Interviewer: The target is a MerR family transcriptional regulator from Alphaproteobacteria: MTEVTTVHVLVGISRLAEMTGSTARALRHYEDAGLVRPHRTAAGVRQFTPAQCDLVAMIVRLRRCDLPLDVIRSLLTETCSDAERQTRLQAVLNERAQDLERKLKLVTATLKEAA

The starting binder is a nanobody, numbered sequentially rather than by an antibody scheme: QVKLEESGGGLVQAGRSLRLSCAASEHISIFNVMGWFRQAPGKERESVAVIFQFVKYTSYADSVKGRFTISRDNAKKTLYLQMNSLKPEDTAVYYCAAILILDNSATSWGQGTQVTVSS

Predicted complex (target, then binder):
Amino acid sequence: MTEVTTVHVLVGISRLAEMTGSTARALRHYEDAGLVRPHRTAAGVRQFTPAQCDLVAMIVRLRRCDLPLDVIRSLLTETCSDAERQTRLQAVLNERAQDLERKLKLVTATLKEAA
Amino acid sequence: QVKLEESGGGLVQAGRSLRLSCAASEHISIFNVMGWFRQAPGKERESVAVIFQFVKYTSYADSVKGRFTISRDNAKKTLYLQMNSLKPEDTAVYYCAAILILDNSATSWGQGTQVTVSS
């Protein structure tokens, strides 16, 4: 069913940036990096489908978890089942959480020494 | 691929309510946007309501805003559409859909359920 995009509410880049708490520059960067491919009007104006809006929102959230863009790209573009992708996402986030916990302990200890 | 099955359609008088349900054959992935679409005779299929996974937002067609409410229960693998204050113009076959956020062309559709609203 390739006709889904013709019946969807499409969202422009400025509105999507507001919806995701990001910037148009960041969203253009994600397109340039191959993470999302919005539709274009005849005038060249970007339009995002609902699926693409949620994809961008996921990317923004993962960037805020300090995941490198290369890691995000690998997660999203590798061919695998949805279940495998969800498992890989959980693993990546678990590793990130453990790394942040180690860094928090170091910062806390250093802060106590500086006091 | 997830299989979707709609239920809850029927013939109803204008001003009344219906609740549509869409059961999924397996757990709905976080990589799916869910929605309700409808197609009236001789018209193109149109979006009615969309519920997002990461954007905490629901989208409604202007013609149903304030009257219809979409919701999802991932544990029960079910998508709902509460349809209040029904009008004859709401007469259509209603489809639920699971749209893969990574590739819009990978959309799973239900078989559709008929809603007929008499004046």

How does it sit?

Designer: Every structure and outcome here is a computed prediction, not a measurement. The CDR2 backbone hydrogen-bonds to target D54, while CDR1 and CDR3 cover helical surface around target M58 and R85. The framework meets the target's N-terminal stretch.

Interviewer: Binder V50, in CDR2, grazes target P50. Would V to T at position 50 change binding?

Designer: No, predicted binding is essentially unchanged, so V50 stays. Threonine makes no lasting contact, and probably little was there to lose.

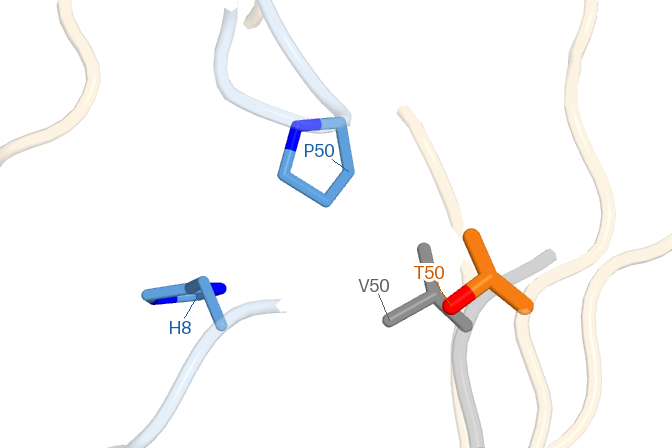
V to T at position 50, with the old side chain gray, the new one orange, and target H8 and P50 blue. These views use one predicted model apiece and draw its polar contacts as dashes; the text goes by what most predictions agree on, which may be fewer bonds.

Interviewer: Binder F54, in CDR2, rests against target D54, A57 and M58, its backbone hydrogen-bonding to D54 and R61. How does F to D at position 54 alter the interaction?

Designer: The predicted interaction is greatly diminished, and F54 stays. No reliable pose emerges. Aspartate likely sacrifices the ring's packing while putting negative charge beside target D54.

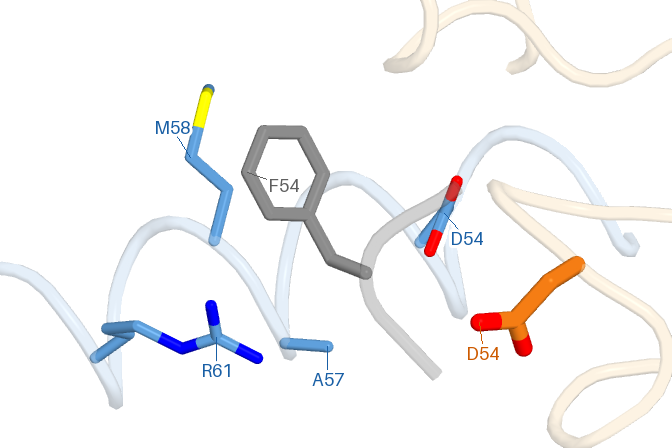
F to D at position 54, overlaid on the earlier pose with target D54, A57, M58 and R61.

Interviewer: Binder V55 touches target A57, and its backbone bonds to target D54. How does V to A at position 55 rank against the working design?

Designer: The mutant is predicted to bind more strongly and becomes the working design. Alanine keeps the backbone bond, though the A57 contact goes, as does binder W109's with target M1. Removing valine's branch close to the backbone may let CDR2 settle more comfortably.

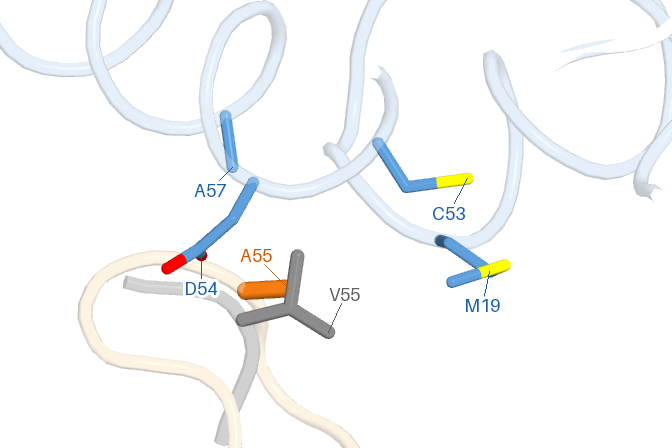
V to A at position 55, with target M19, C53, D54 and A57.

Interviewer: Back at the ring lying on target A57 and M58, would F to Y at position 54 make a stronger or weaker candidate?

Designer: Weaker, by prediction, so we keep F54. The pose is uncertain, but the added hydroxyl may be hard to bury on this largely nonpolar patch.

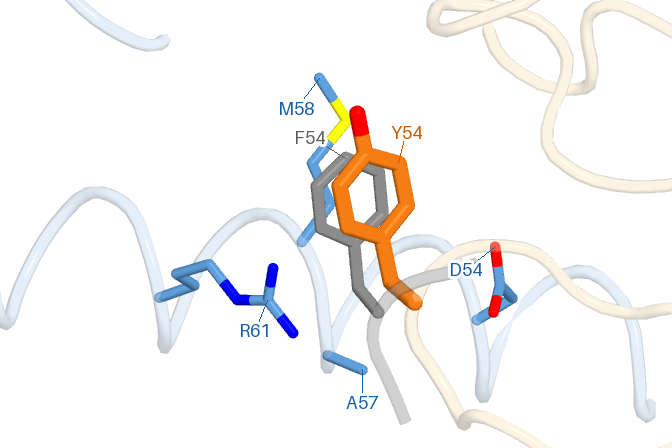
F to Y at position 54, with target D54, A57, M58 and R61.

Interviewer: Would F to L at position 54, on that same patch, make any difference?

Designer: Yes, modelled binding is far weaker, and F54 remains. Leucine yields no dependable pose, suggesting that hydrophobicity without a broad, flat ring is insufficient.

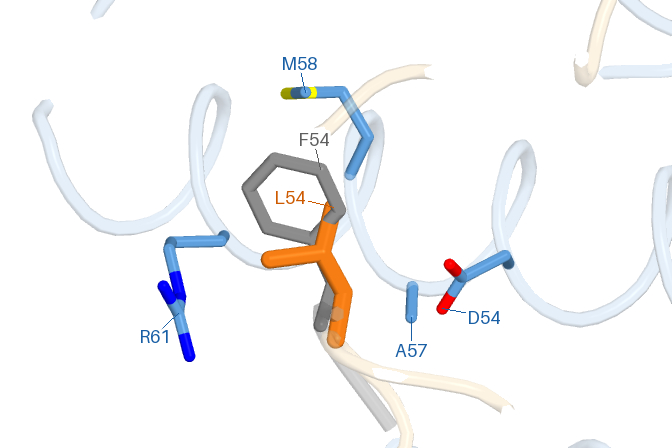
F to L at position 54, with target D54, A57, M58 and R61.

Interviewer: In CDR3, L100 brushes target A51 and D82, and N104 now only skims target T49 and A51. What do L to Y at position 100 and N to D at position 104 do together?

Designer: They enhance the predicted interaction, and both carry forward. Y100 hydrogen-bonds to target R85, while D104 bonds to target T49 and sits against A51. Binder R45 gains contact with target V4, and binder S29 loses target D82. Better polar pairing may explain the gain, but neither substitution can be credited alone.

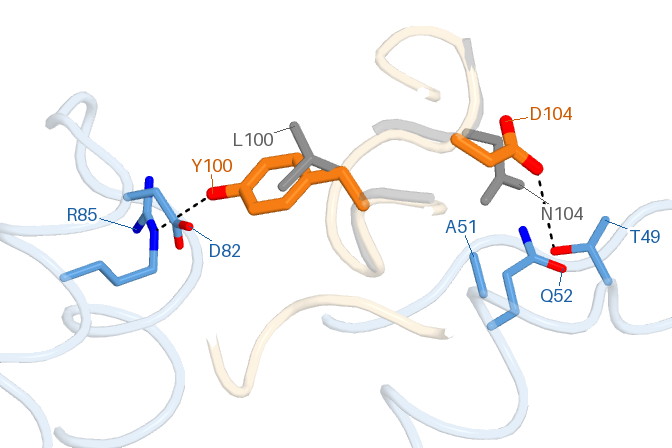
L to Y at position 100 and N to D at position 104, with target T49, A51, D82 and R85.

Interviewer: Binder A55 bonds through its backbone to target D54, and CDR3's L102 lies against target L76 and R85. Rank A to V at position 55 plus L to D at position 102 against the working design.

Designer: The working design is predicted to bind far more strongly and stands. The mutant has no convincing pose. Valine already fared worse at 55, and a charge against target L76 probably adds a penalty.

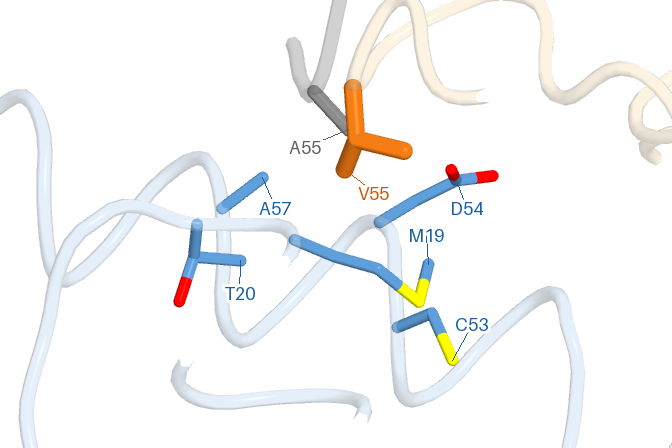
A to V at position 55, with target M19, C53, D54 and A57.

Interviewer: Binder F52, in CDR2, touches target M19, P50, C53 and D54. Is F to M at position 52 a stronger or weaker candidate?

Designer: Stronger, the prediction suggests, and M52 is adopted. It keeps those contacts except C53. Binder N32 and Y100 gain contacts with target D82, and binder V50 with target P50, while D104 loses its bond to target T49. Flexible methionine may let neighbouring residues seat better.

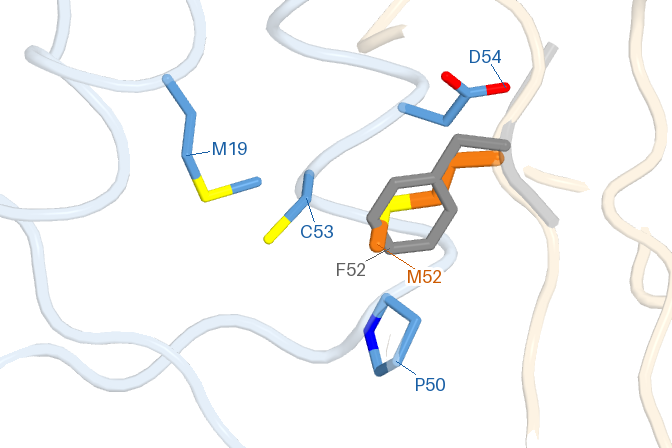
F to M at position 52, with target M19, P50, C53 and D54.

Interviewer: Binder A55 offers just its backbone bond, and L102 now touches target L55, L76 and R85. Would A to W at position 55 with L to V at position 102 bind differently?

Designer: No, computed binding is about the same, and neither is kept. Tryptophan retains the bond and reaches target L16, M19, C53 and A57. Valine loses target L55, and binder M52 loses target M19, so gains and losses may cancel. Position 55 apparently has room for bulk.

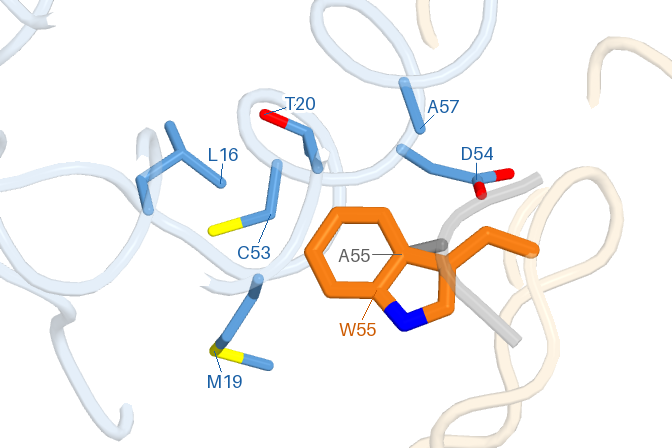
A to W at position 55, with target L16, M19, C53 and A57.

Interviewer: CDR1's I30 grazes target Q86 and L89, and CDR2's K56 sits near the likewise positive target R61. How do I to M at position 30 and K to Q at position 56 alter the interaction?

Designer: They leave it essentially unaltered in the prediction, so neither carries forward. M30 rests on target L89, and Q56 has no stable contact. The contacts don't explain why added packing and less repulsion bring no benefit.

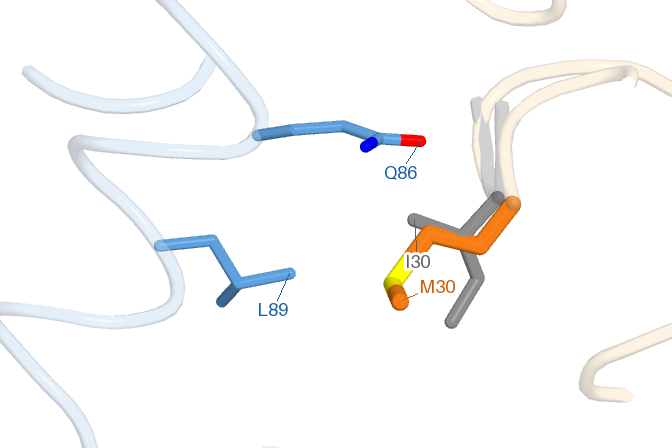
I to M at position 30, with target Q86 and L89.

Interviewer: CDR1's F31 contacts target M58, R85, Q86 and L89, while F54 covers target D54, A57 and M58. How does F to D at position 31 with F to K at position 54 rank?

Designer: The working design binds far more strongly by prediction, so both rings stay. No trustworthy pose emerges. Charges probably disrupt packing around target M58, though each one's share is unknown.

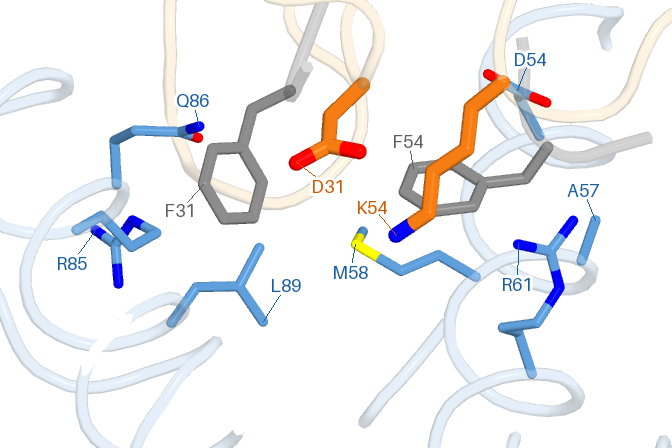
F to D at position 31 and F to K at position 54, overlaid on the earlier pose with target D54, M58, R85 and L89.

Interviewer: CDR2's Y57 touches target M19, and CDR3's I101 touches target A51, L55 and M58. Would Y to E at position 57 with I to T at position 101 be stronger or weaker?

Designer: Neither; predicted binding seems equivalent, and we keep the working design. E57 retains the M19 contact and forms a salt bridge with target R15, while T101 only skims isoleucine's former partners. The bridge might offset lost packing, or both effects may be small.

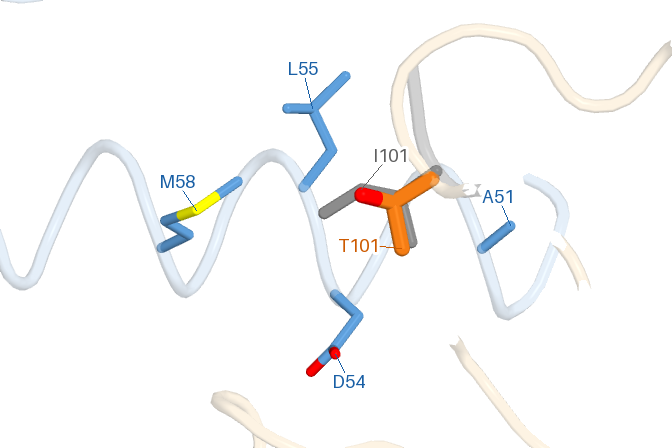
I to T at position 101, with target A51, D54, L55 and M58.

Interviewer: Binder I30 brushes target Q86 and L89, and M52 meets target M19, P50 and D54. Would I to H at position 30 with M to F at position 52 change binding?

Designer: Yes, it is predicted to be much weaker, and both are dropped. H30 touches target Q86, F52 misses target M19, and binder N32 and R45 lose contacts with target D82, V4 and T6. This fits the earlier preference for methionine, but histidine may contribute.

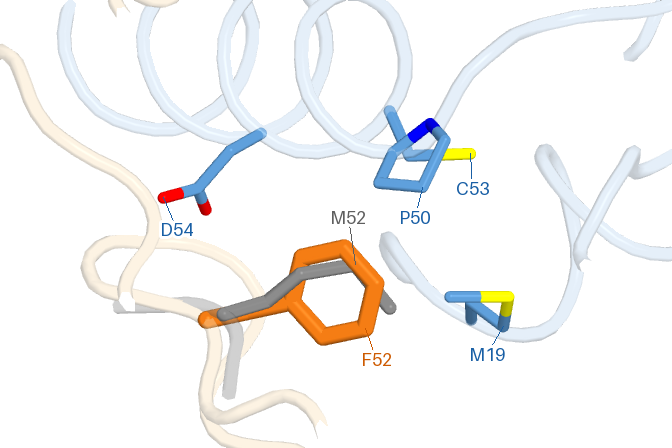
M to F at position 52, with target M19, P50, C53 and D54.

Interviewer: Binder F54 still lies on target D54, A57 and M58. What does F to W at position 54 do to the interaction?

Designer: The modelled interaction is enhanced, and W54 joins the working design. It preserves those contacts and the backbone bond while reaching target R61 and L89. Binder F31 gives up L89, but I30, V33 and I101 gain packing. The larger ring probably fills this patch better, without tyrosine's protruding hydroxyl.

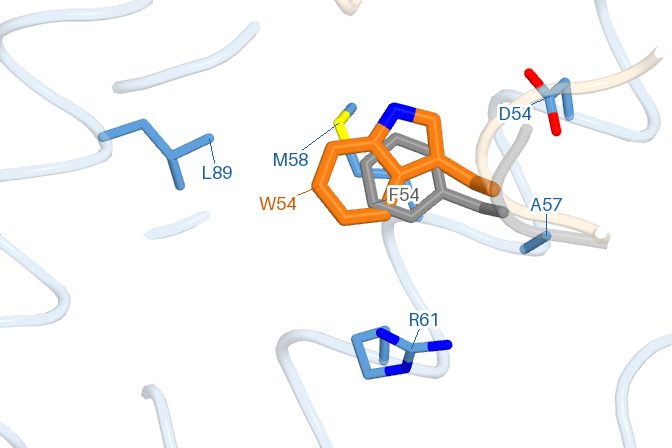
F to W at position 54, with target D54, A57, M58, R61 and L89.

Interviewer: Binder Y57 now hydrogen-bonds to target R15 and touches M19. Rank Y to E at position 57, alone, against the working design.

Designer: They look equivalent in predicted binding, so Y57 stays. Glutamate forms a salt bridge with target R15 and keeps M19, apparently trading one adequate polar contact for another.

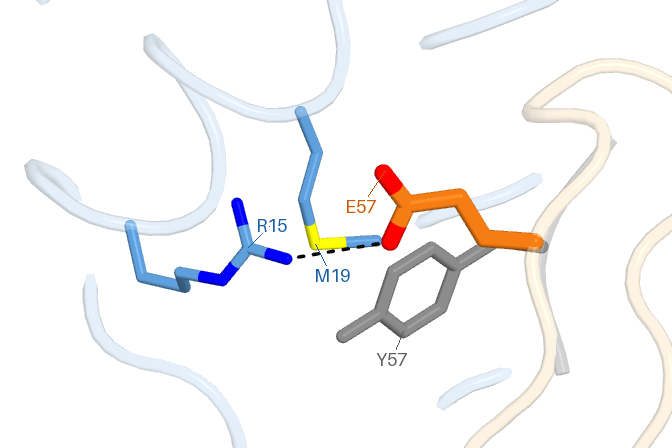
Y to E at position 57, with target R15 and M19.

Interviewer: Binder I30 now leans on target Q86. Is I to L at position 30 a stronger or weaker candidate?

Designer: Neither, as modelled, and I30 remains. Leucine also meets Q86, suggesting that exact shape matters little here.

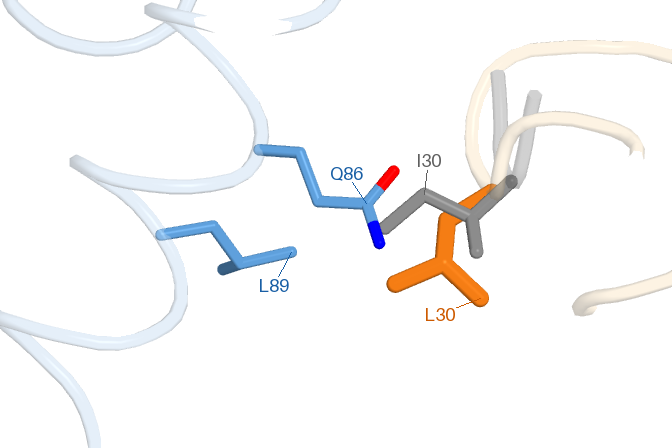
I to L at position 30, with target Q86 and L89.

Interviewer: CDR1's S29 only just reaches target D82. Would S to G at position 29 affect binding?

Designer: No, expected binding hardly differs, and S29 stays. Glycine has no persistent contact, so serine probably contributes little.

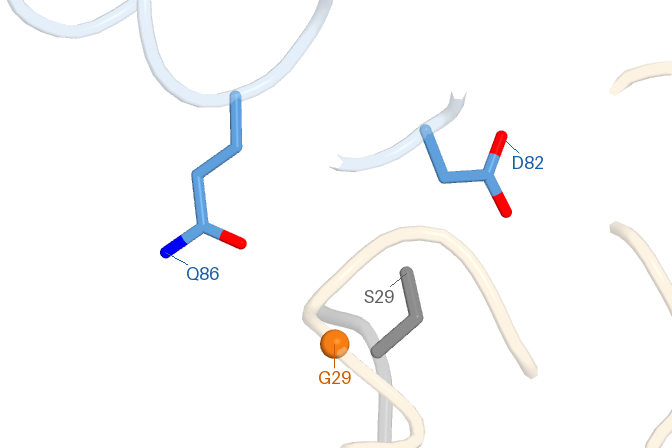
S to G at position 29, with target D82 and Q86.

Interviewer: CDR3's S105 has no regular partner on the target. How does S to R at position 105 alter the interaction?

Designer: The predicted interaction is essentially unaltered, so we keep serine. Arginine finds no partner either, which likely explains the result.

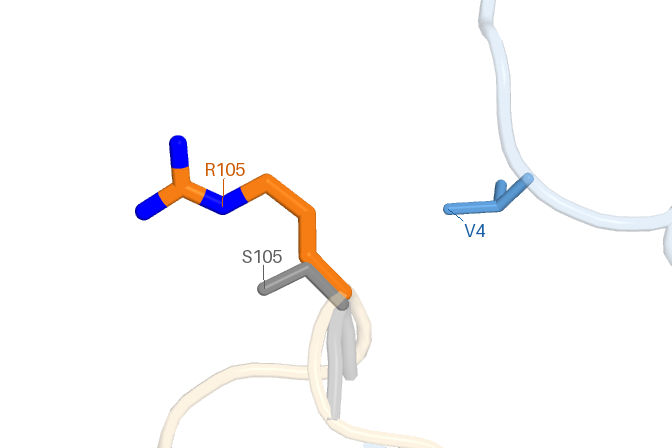
S to R at position 105, with target V4.

Interviewer: Binder Y100 now rests against target D82. Which binds more strongly, Y to N at position 100 or the working design?

Designer: Neither, by prediction, and Y100 stays. Asparagine hydrogen-bonds to target D82, which binder S29 and F31 also come to touch, perhaps compensating for the missing ring.

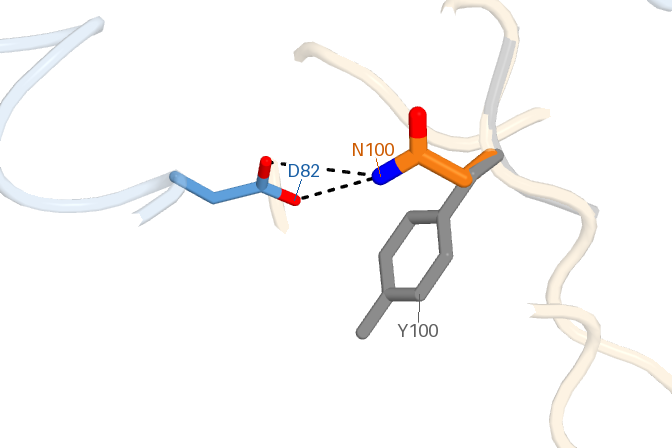
Y to N at position 100, with target D82.

Interviewer: Which design comes out best overall?

Designer: The one carrying M52, W54, A55, Y100 and D104, which has a confident pose and is predicted to bind far better than the start: QVKLEESGGGLVQAGRSLRLSCAASEHISIFNVMGWFRQAPGKERESVAVIMQWAKYTSYADSVKGRFTISRDNAKKTLYLQMNSLKPEDTAVYYCAAIYILDDSATSWGQGTQVTVSS

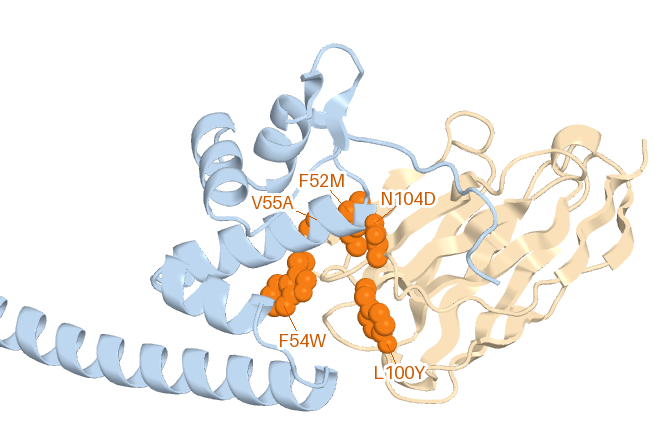
The whole final complex, with the target pale blue, the binder pale orange, and side chains that differ from the start as orange spheres.

Interviewer: What does this target want from a binder?

Designer: The predictions favor a CDR2 backbone that hydrogen-bonds to target D54 from positions 53 to 55, surrounded by nonpolar packing. They prefer a broad aromatic at 54, tryptophan above phenylalanine, with flexible methionine at 52 and alanine over valine at 55. Tyrosine at 100 and aspartate at 104 are favored as a pair, though asparagine also serves at 100.

Binder F31, I101 and L102 supply hydrophobic contact around target L55, M58 and L76, and framework R45 and S47 pair with the target's N-terminal backbone. Position 57 can meet target R15 with tyrosine or glutamate, while the substitutions tried at 29, 30, 50, 56 and 105 offer no gain.

The predictions argue against aspartate, leucine or tyrosine at 54. They also discourage lysine there and aspartate at 31 or 102, although that evidence comes only from paired substitutions.